Side-chain preferences of a minibinder against a bacterial DUF6398 domain-containing protein

The starting design is a helical minibinder of 68 residues, modelled against a bacterial DUF6398 domain-containing protein. Every structure and outcome here reflects how a predictive model sees the interface, and none is a laboratory measurement.

Target sequence: MKPARSTSVPKAMQATYDAVTALTDAFCRDHLNEEYRDLARAMAAALCRKRPSPLASGQLRTWACGIVYLLGQINFLSDRASEPYMSMANVRAGFGVGESTASGKARVIADALHAHRFDPAWTLRSVAIQSPLMWMAEVNGLLVDLRDMPREVQEVAYEKGLIPYIPADRE

Starting binder sequence: MKKIAIRLVLEAAKYFEGDAEGFIKFLKELKKRFPNYKELQEVFKSLEEEAKNGEFDVDKKMEELEKQ

A model of the two together, with the target as the first chain:
């Protein structure tokens, strides 16, 4: 069972986590929103828990860029209909990182975390609401939309990492 | 319901253009949501194989679905 977007990190990685999230916090505050900030914190923490951690080496600024770049890719940040909206070029410019470095770090992160588009762990609530497939599942042999299920079923699905939040609690 | 689920997967596949590896990751995770639905599992397996071979055409698959 995956923990929901935990920010816990090993003691030895705490300083690294704090340094990376200081950078992603500042970027998300100035250009994005608190939901992106919280996902970036969770992603940094997940990377800190990897053994070996990608964040243990290299410039932390490039890893901070890679985190935001990947989250932007997953959540369609550069689609003009998105809120917030930002081009990927402006994301990497905000960290002072070139295209090949940004995309390379994002790929390393995605591979390390097995992250992909429509991943419940890394999808914004606003994107998930608009993505019916993220709520489809088999329950007792039936194809259902989990948003229509009792809270108890939604809670189990959430604890299993199948959905990004419990819809009944946001009602 | 099965046709609706297949349509949604094909719509999602459009967001993986040029990223066969990402689409394959997505399909592997998606299979976990439908552990006993053999028809869907066969569709997911077929899509995965086509993505691996570079043969996947979202628009063609959507047309085939709509003709059913």
């Amino acid at each position: 069972m995956k923990p929901a977007r935990s920010t816990s990190v090993p003691k030895a990685m705490q300083a690294t986590y704090d340094a990376v999230t200081a950078l992603t916090d500042a970027f998300c505050r100035d250009h994005l929103n608190e939901e992106y900030r919280d996902l970036a914190r969770a992603m940094a923490a997940a990377l800190c828990r990897k053994r070996p951690s990608p964040l243990a080496s290299g410039q932390l600024r490039t890893w901070a860029c890679g985190i935001v770049y990947l989250l932007g890719q997953i959540n369609f940040l550069s689609d003009r209909a998105s809120e917030p909206y930002m081009s990927m070029a402006n994301v990497r410019a905000g960290f002072g990182v070139g295209e090949s470095t940004a995309s390379g770090k994002a790929r390393v992160i995605a591979d390390a975390l097995h992250a992909h588009r429509f991943d419940p762990a890394w999808t914004l609530r606003s994107v998930a609401i608009q993505s019916p497939l993220m709520w489809m599942a088999e329950v007792n042999g039936l194809l259902v939309d989990l948003r229509d299920m009792p809270r108890e079923v939604q809670e189990v699905a959430y604890e299993k990492g199948l959905i990004p939040y419990i819809p009944a609690d946001r009602e | 319901m099965k046709k609706i689920a297949i349509r949604l997967v094909l719509e999602a596949a459009k967001y993986f253009e040029g990223d066969a590896e990402g689409f394959i990751k997505f399909l592997k995770e998606l299979k976990k949501r439908f552990p006993n639905y053999k028809e869907l599992q066969e569709v997911f397996k077929s899509l995965e194989e086509e993505a691996k071979n570079g043969e996947f055409d979202v628009d063609k698959k959507m047309e085939e679905l709509e003709k059913q």

The binder's first helix lays Leu8 and Val9 against target Leu133, and Ala12, Tyr15 and Phe16 against target Phe118. From the second helix, Phe26 touches both of these and target His116, while Glu21 and Lys25 lie near target Asp111. Binder Arg33 and the following loop meet the target's strands around Met136, Glu138 and Leu143. Each step makes substitutions in the incumbent, the best binder so far, and is judged against it.

1. Tryptophan in place of Val9, with methionine in place of Arg33, is predicted to be damaging. The variant cannot be placed reliably on the target. Methionine cannot reproduce the arginine side chain's hydrogen bonds to the backbone of target Met134, Met136 and Leu162, and tryptophan may crowd target Leu133. Either could be responsible, and the starting design stays.

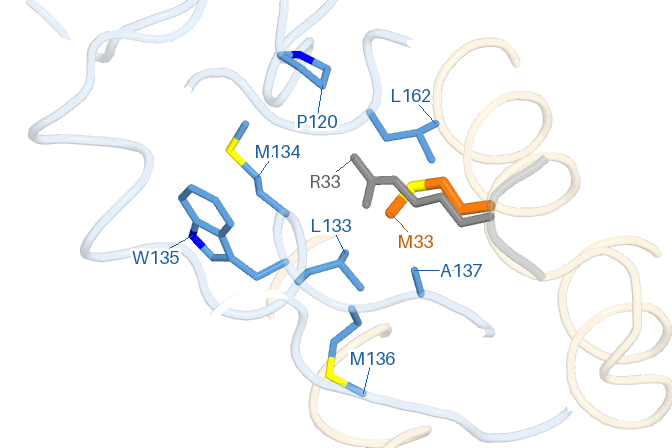
Methionine (orange) in place of Arg33 (gray), overlaid on the earlier pose, with target residues including Met134, Met136 and Leu162 in blue. The close-ups each come from a single predicted structure, whose polar contacts are dashed; the text counts only contacts that most of the models share.

2. With valine in place of Ala5 and lysine in place of Glu21, predicted binding is improved. Glu21 holds a negative charge near target Asp111, whereas lysine forms a salt bridge with it. Val5 only brushes target Leu133, Met136 and Leu143, where alanine has no steady contact. Turning repulsion into attraction seems the likelier cause, though it is not tested alone. Both substitutions are carried forward.

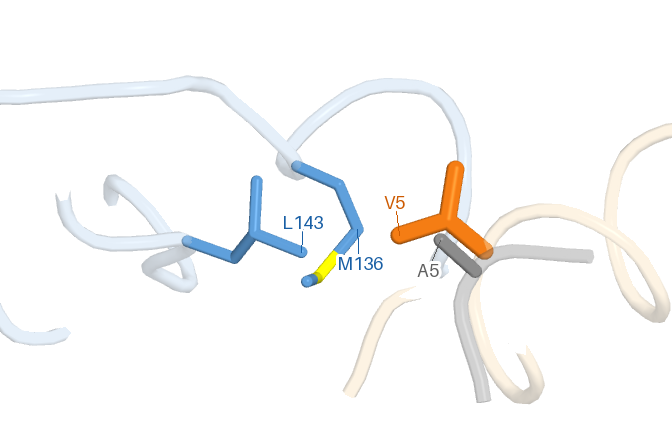
Valine in place of Ala5, beside target Met136 and Leu143.

3. Alanine in place of Leu8 and tyrosine in place of Phe26 are predicted to be tolerated. Ala8 keeps target Leu133 but no longer reaches Pro132, and Tyr26 keeps target Phe118 and Leu133 but leaves His116. The lost contacts appear dispensable in this setting, but with no gain the incumbent stands.

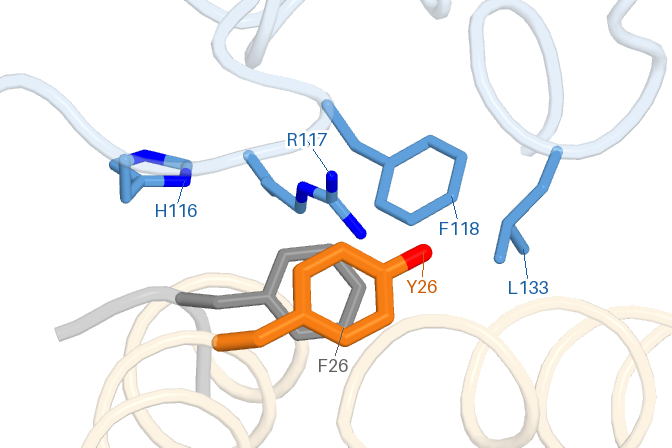
Tyrosine in place of Phe26, among target His116, Arg117, Phe118 and Leu133.

4. Tryptophan in place of Leu8, together with tyrosine in place of Lys21, reduces predicted binding. The larger side chain at position 8 adds contact with target Met136, but Tyr21 merely grazes target Asp111. Loss of the salt bridge is a plausible cause, consistent with step 2. Neither substitution is kept.

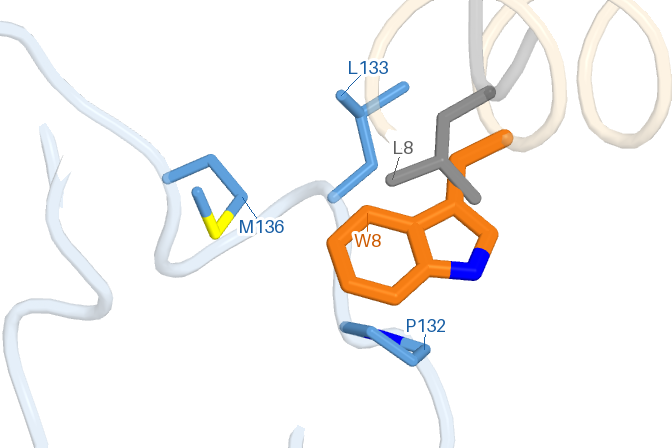
Tryptophan in place of Leu8, near target Pro132, Leu133 and Met136.

5. Methionine in place of Leu8 and leucine in place of Gly22 are predicted to be damaging, and are set aside. Met8 preserves the contacts with target Pro132 and Leu133. Leu22 rests against target His116, which glycine scarcely reaches, while binder Lys25 loses its own contact with that histidine. The added bulk may displace a useful neighbour on the second helix.

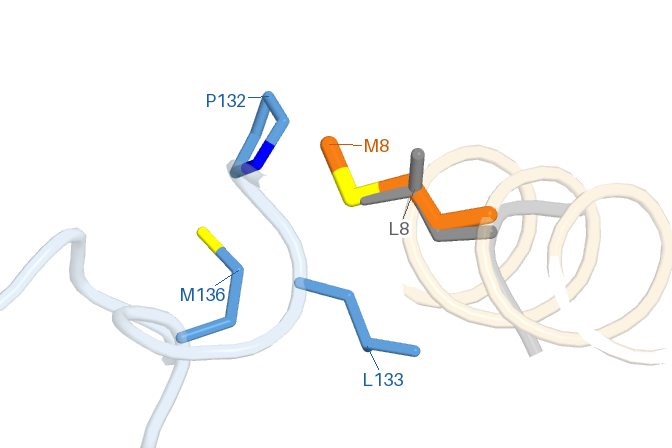
Methionine in place of Leu8, with target Pro132, Leu133 and Met136.

6. With proline in place of Leu8 and asparagine in place of Phe16, predicted binding is sharply reduced. No dependable model of the complex emerges, and the incumbent remains. Proline lacks the backbone amide hydrogen that a helix needs and may distort the first helix. Asparagine is also a small, polar replacement for a ring that lies against target Arg117 and Phe118.

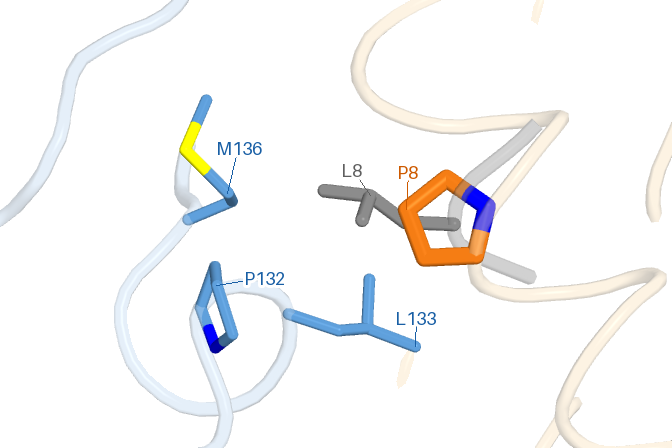
Proline in place of Leu8, overlaid on the earlier pose beside target Pro132, Leu133 and Met136.

7. Glutamate in place of Leu8 and tyrosine in place of Lys25 are predicted to be highly advantageous. In the incumbent, Lys25 leans on target His116. Tyrosine keeps that contact, extends it to target His114 and Asp111, and hydrogen bonds to the aspartate, so a ring bearing a hydroxyl seems well suited to this polar patch. Glu8 retains target Pro132 and Leu133 and adds Met136, presumably through its methylene groups. The gain cannot be divided between the substitutions, and both enter the incumbent.

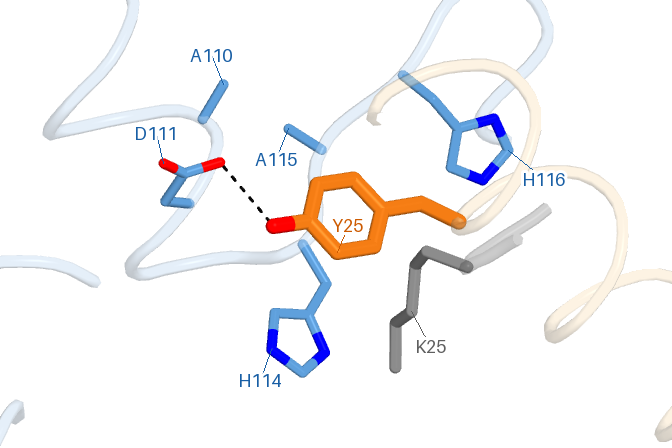
Tyrosine in place of Lys25, beside target Asp111, His114 and His116.

8. Threonine in place of Ile4, with leucine in place of Phe16, greatly reduces predicted binding. Thr4 gains contact with target Pro132, but Leu16 holds only target Arg117 and loses Phe118. Binder Tyr15 also leaves that phenylalanine, Val9 leaves target Leu133, and Tyr25 loses its hydrogen bond. Such widespread losses suggest that the Phe16 ring helps seat the whole binder. The pair is dropped.

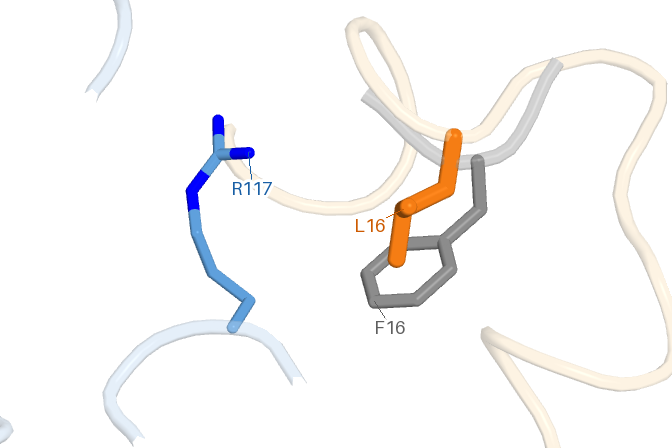
Leucine in place of Phe16 near target Arg117, with the earlier binder overlaid on the new pose.

9. Alanine in place of Phe26 and glycine in place of Asn36 are predicted to be severely damaging, and neither is retained. Ala26 touches target Phe118 but cannot span to His116 and Leu133, and binder Val9, Tyr15 and Phe16 all lose contacts. Gly36 preserves the backbone hydrogen bond to target Glu138. A gap at the centre of the interface is therefore the likelier explanation, although a more flexible loop could contribute.

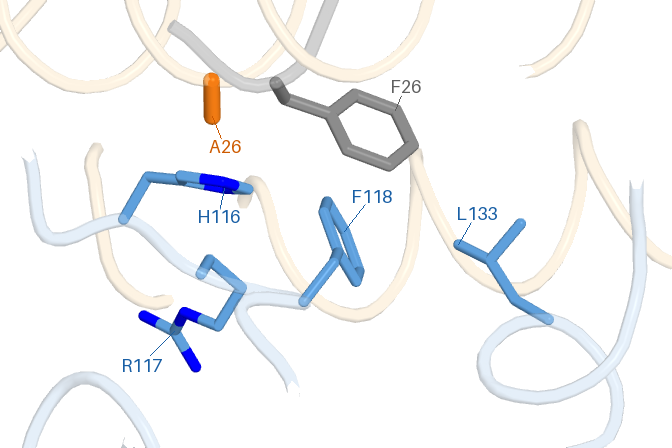
Alanine in place of Phe26, among target His116, Phe118 and Leu133.

10. With threonine in place of Phe16 and tryptophan in place of Arg33, predicted binding is greatly reduced. The variant's position is too uncertain for its contacts to be read. Threonine removes the ring beside target Phe118, and tryptophan is unlikely to match arginine's several hydrogen bonds to the target backbone. The incumbent is kept.

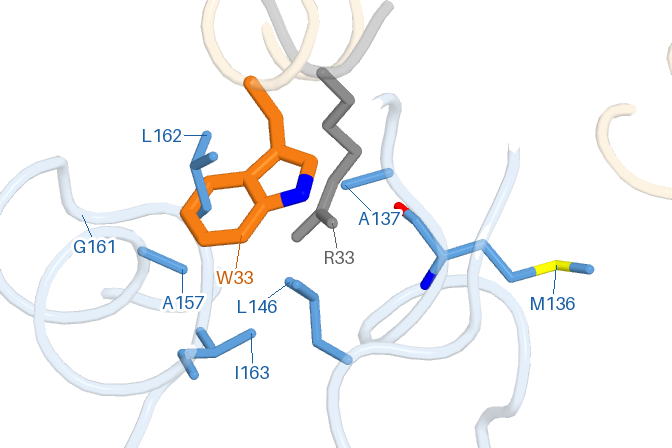
Tryptophan in place of Arg33, overlaid on the earlier pose near target Met136, Ala137 and Leu162.

11. Aspartate in place of Glu8, paired with valine in place of Phe26, is predicted to be very damaging. The model finds no trustworthy bound arrangement, and the pair is discarded. Valine is probably too short to bridge target His116, Phe118 and Leu133, and aspartate has less reach than glutamate. Both also favor helices less than the residues they replace.

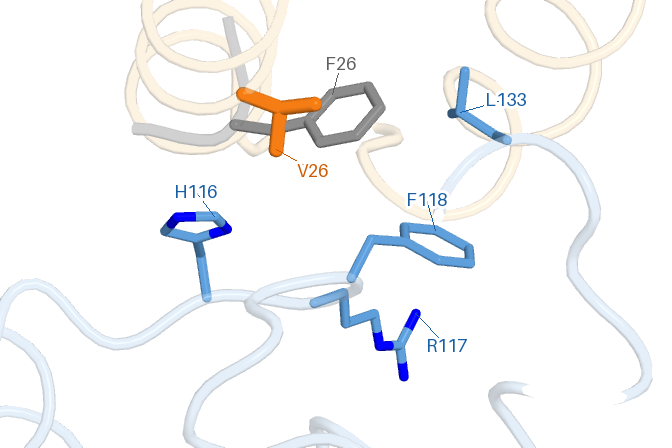
Valine in place of Phe26, with target His116, Phe118 and Leu133.

12. Glutamate in place of Arg33 and aspartate in place of Tyr37 reduce predicted binding markedly, leaving the incumbent as it is. Glu33 keeps the main-chain hydrogen bond with target Glu138 but loses those to the backbone of target Met134, Met136 and Leu162, as expected of a carboxylate that cannot donate them. Asp37 makes only glancing contact with target Leu143 and Glu138. Two new acids near that glutamate may also be repelled.

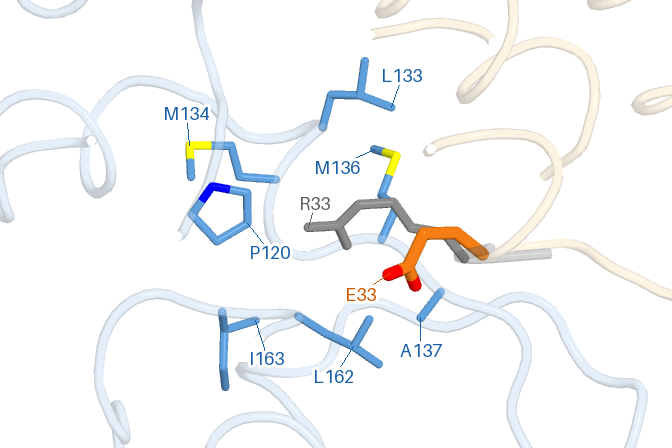
Glutamate in place of Arg33, near target Met134, Met136 and Leu162.

13. Tryptophan in place of Ile4 and serine in place of Glu29 are predicted to be advantageous. Isoleucine hardly reaches target Met136, whereas the broad indole covers both it and Pro132. Ser29 largely withdraws from target His116. Either the added nonpolar contact or the smaller, neutral residue beside the histidine could help, and both substitutions are carried forward.

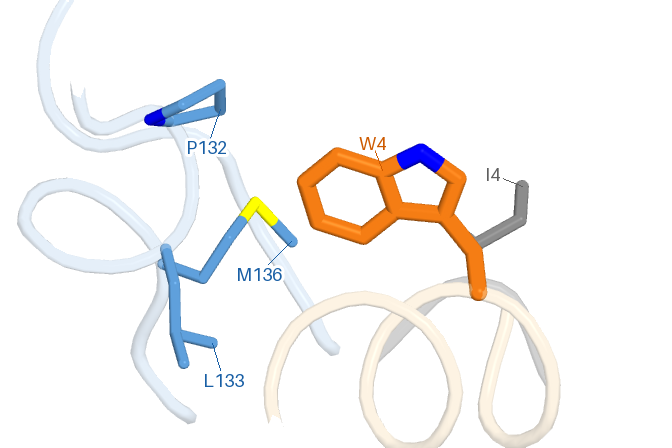
Tryptophan in place of Ile4, beside target Pro132, Leu133 and Met136.

14. With isoleucine in place of Trp4 and glutamate in place of Tyr37, predicted binding is essentially unchanged. Glu37 keeps the backbone hydrogen bond to target Glu138 and the contact with Leu143, so a ring seems unnecessary there. As position 4 retreats, binder Glu8 takes up contact with target Pro132 and Met136, which may compensate. The result cautions against crediting step 13 to tryptophan alone. The incumbent stays.

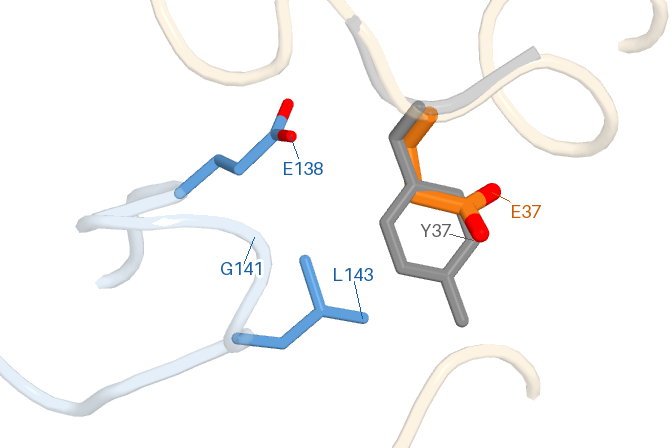
Glutamate in place of Tyr37, near target Glu138, Gly141 and Leu143.

15. Tyrosine in place of Phe26 and tryptophan in place of Leu40 are predicted to be damaging, and are not adopted. Trp40, on the third helix, touches target Leu143 as leucine does. Tyr26 keeps target His116 and Phe118, but both it and binder Val9 lose target Leu133. Since the same tyrosine is tolerated in step 3, the cost may come from the bulk of Trp40 or from the changed surroundings of position 26.

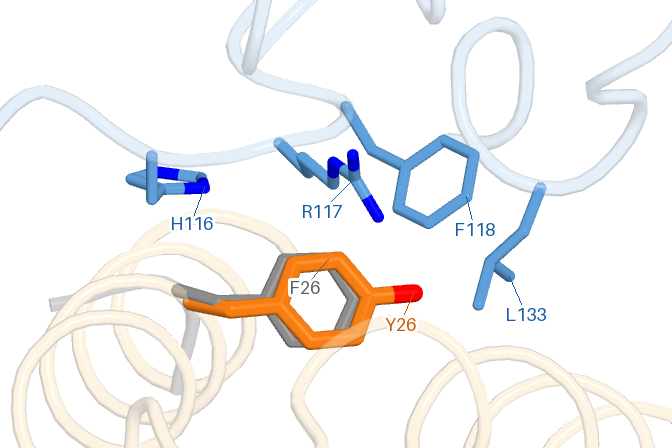
Tyrosine in place of Phe26, beside target His116, Phe118 and Leu133.

16. Glutamate in place of Trp4 and glutamate in place of Tyr15 are predicted to be tolerated. Glu4 still touches target Met136, and binder Glu8 again picks up target Pro132 and Met136. Glu15 preserves the contacts with target Phe76 and Phe118 and the backbone hydrogen bond to Arg117, and adds a salt bridge to that arginine. The ion pair may offset the lost aromatic surface, but the incumbent is not displaced.

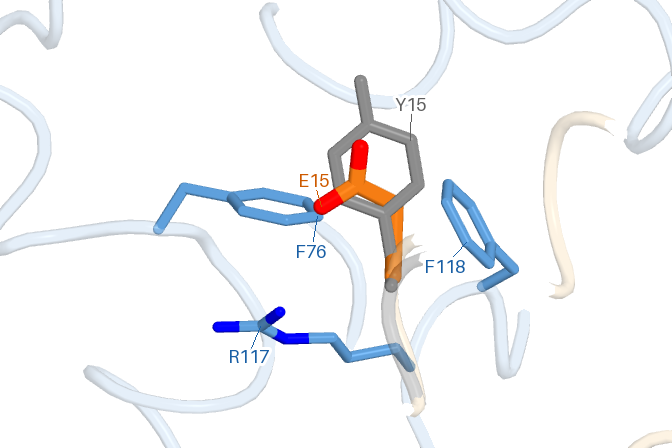
Glutamate in place of Tyr15, with target Phe76, Arg117 and Phe118.

The best design is the incumbent from step 13, which differs from the start by Trp4, Val5, Glu8, Lys21, Tyr25 and Ser29. Its predicted binding is greatly improved, and its interface is modelled with confidence.

Final binder sequence: MKKWVIREVLEAAKYFEGDAKGFIYFLKSLKKRFPNYKELQEVFKSLEEEAKNGEFDVDKKMEELEKQ

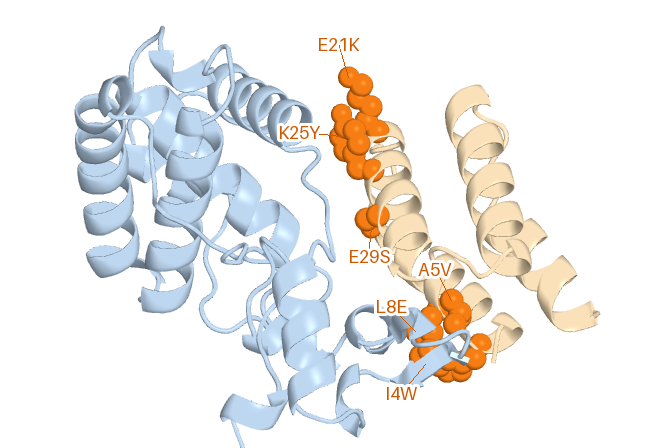
The final complex, with the target in pale blue, the binder in pale orange and the side chains that differ from the start as orange spheres.

Although paired substitutions leave individual roles inferred, the predictions favor a binder with aromatic rings at positions 16 and 26, against the target surface around Phe118 and Leu133, and arginine at 33 to donate hydrogen bonds to the target backbone. Near target Asp111 and its neighbouring histidines, they favor a positive charge at binder position 21 and tyrosine at 25. Binder positions 4, 8, 15 and 37 appear more permissive, each accepting glutamate, and serine suffices at 29. The predictions disfavor smaller side chains at 16 or 26, replacement of Arg33, an acid at 21 and proline within the first helix, and more tentatively extra bulk at 22 or 40.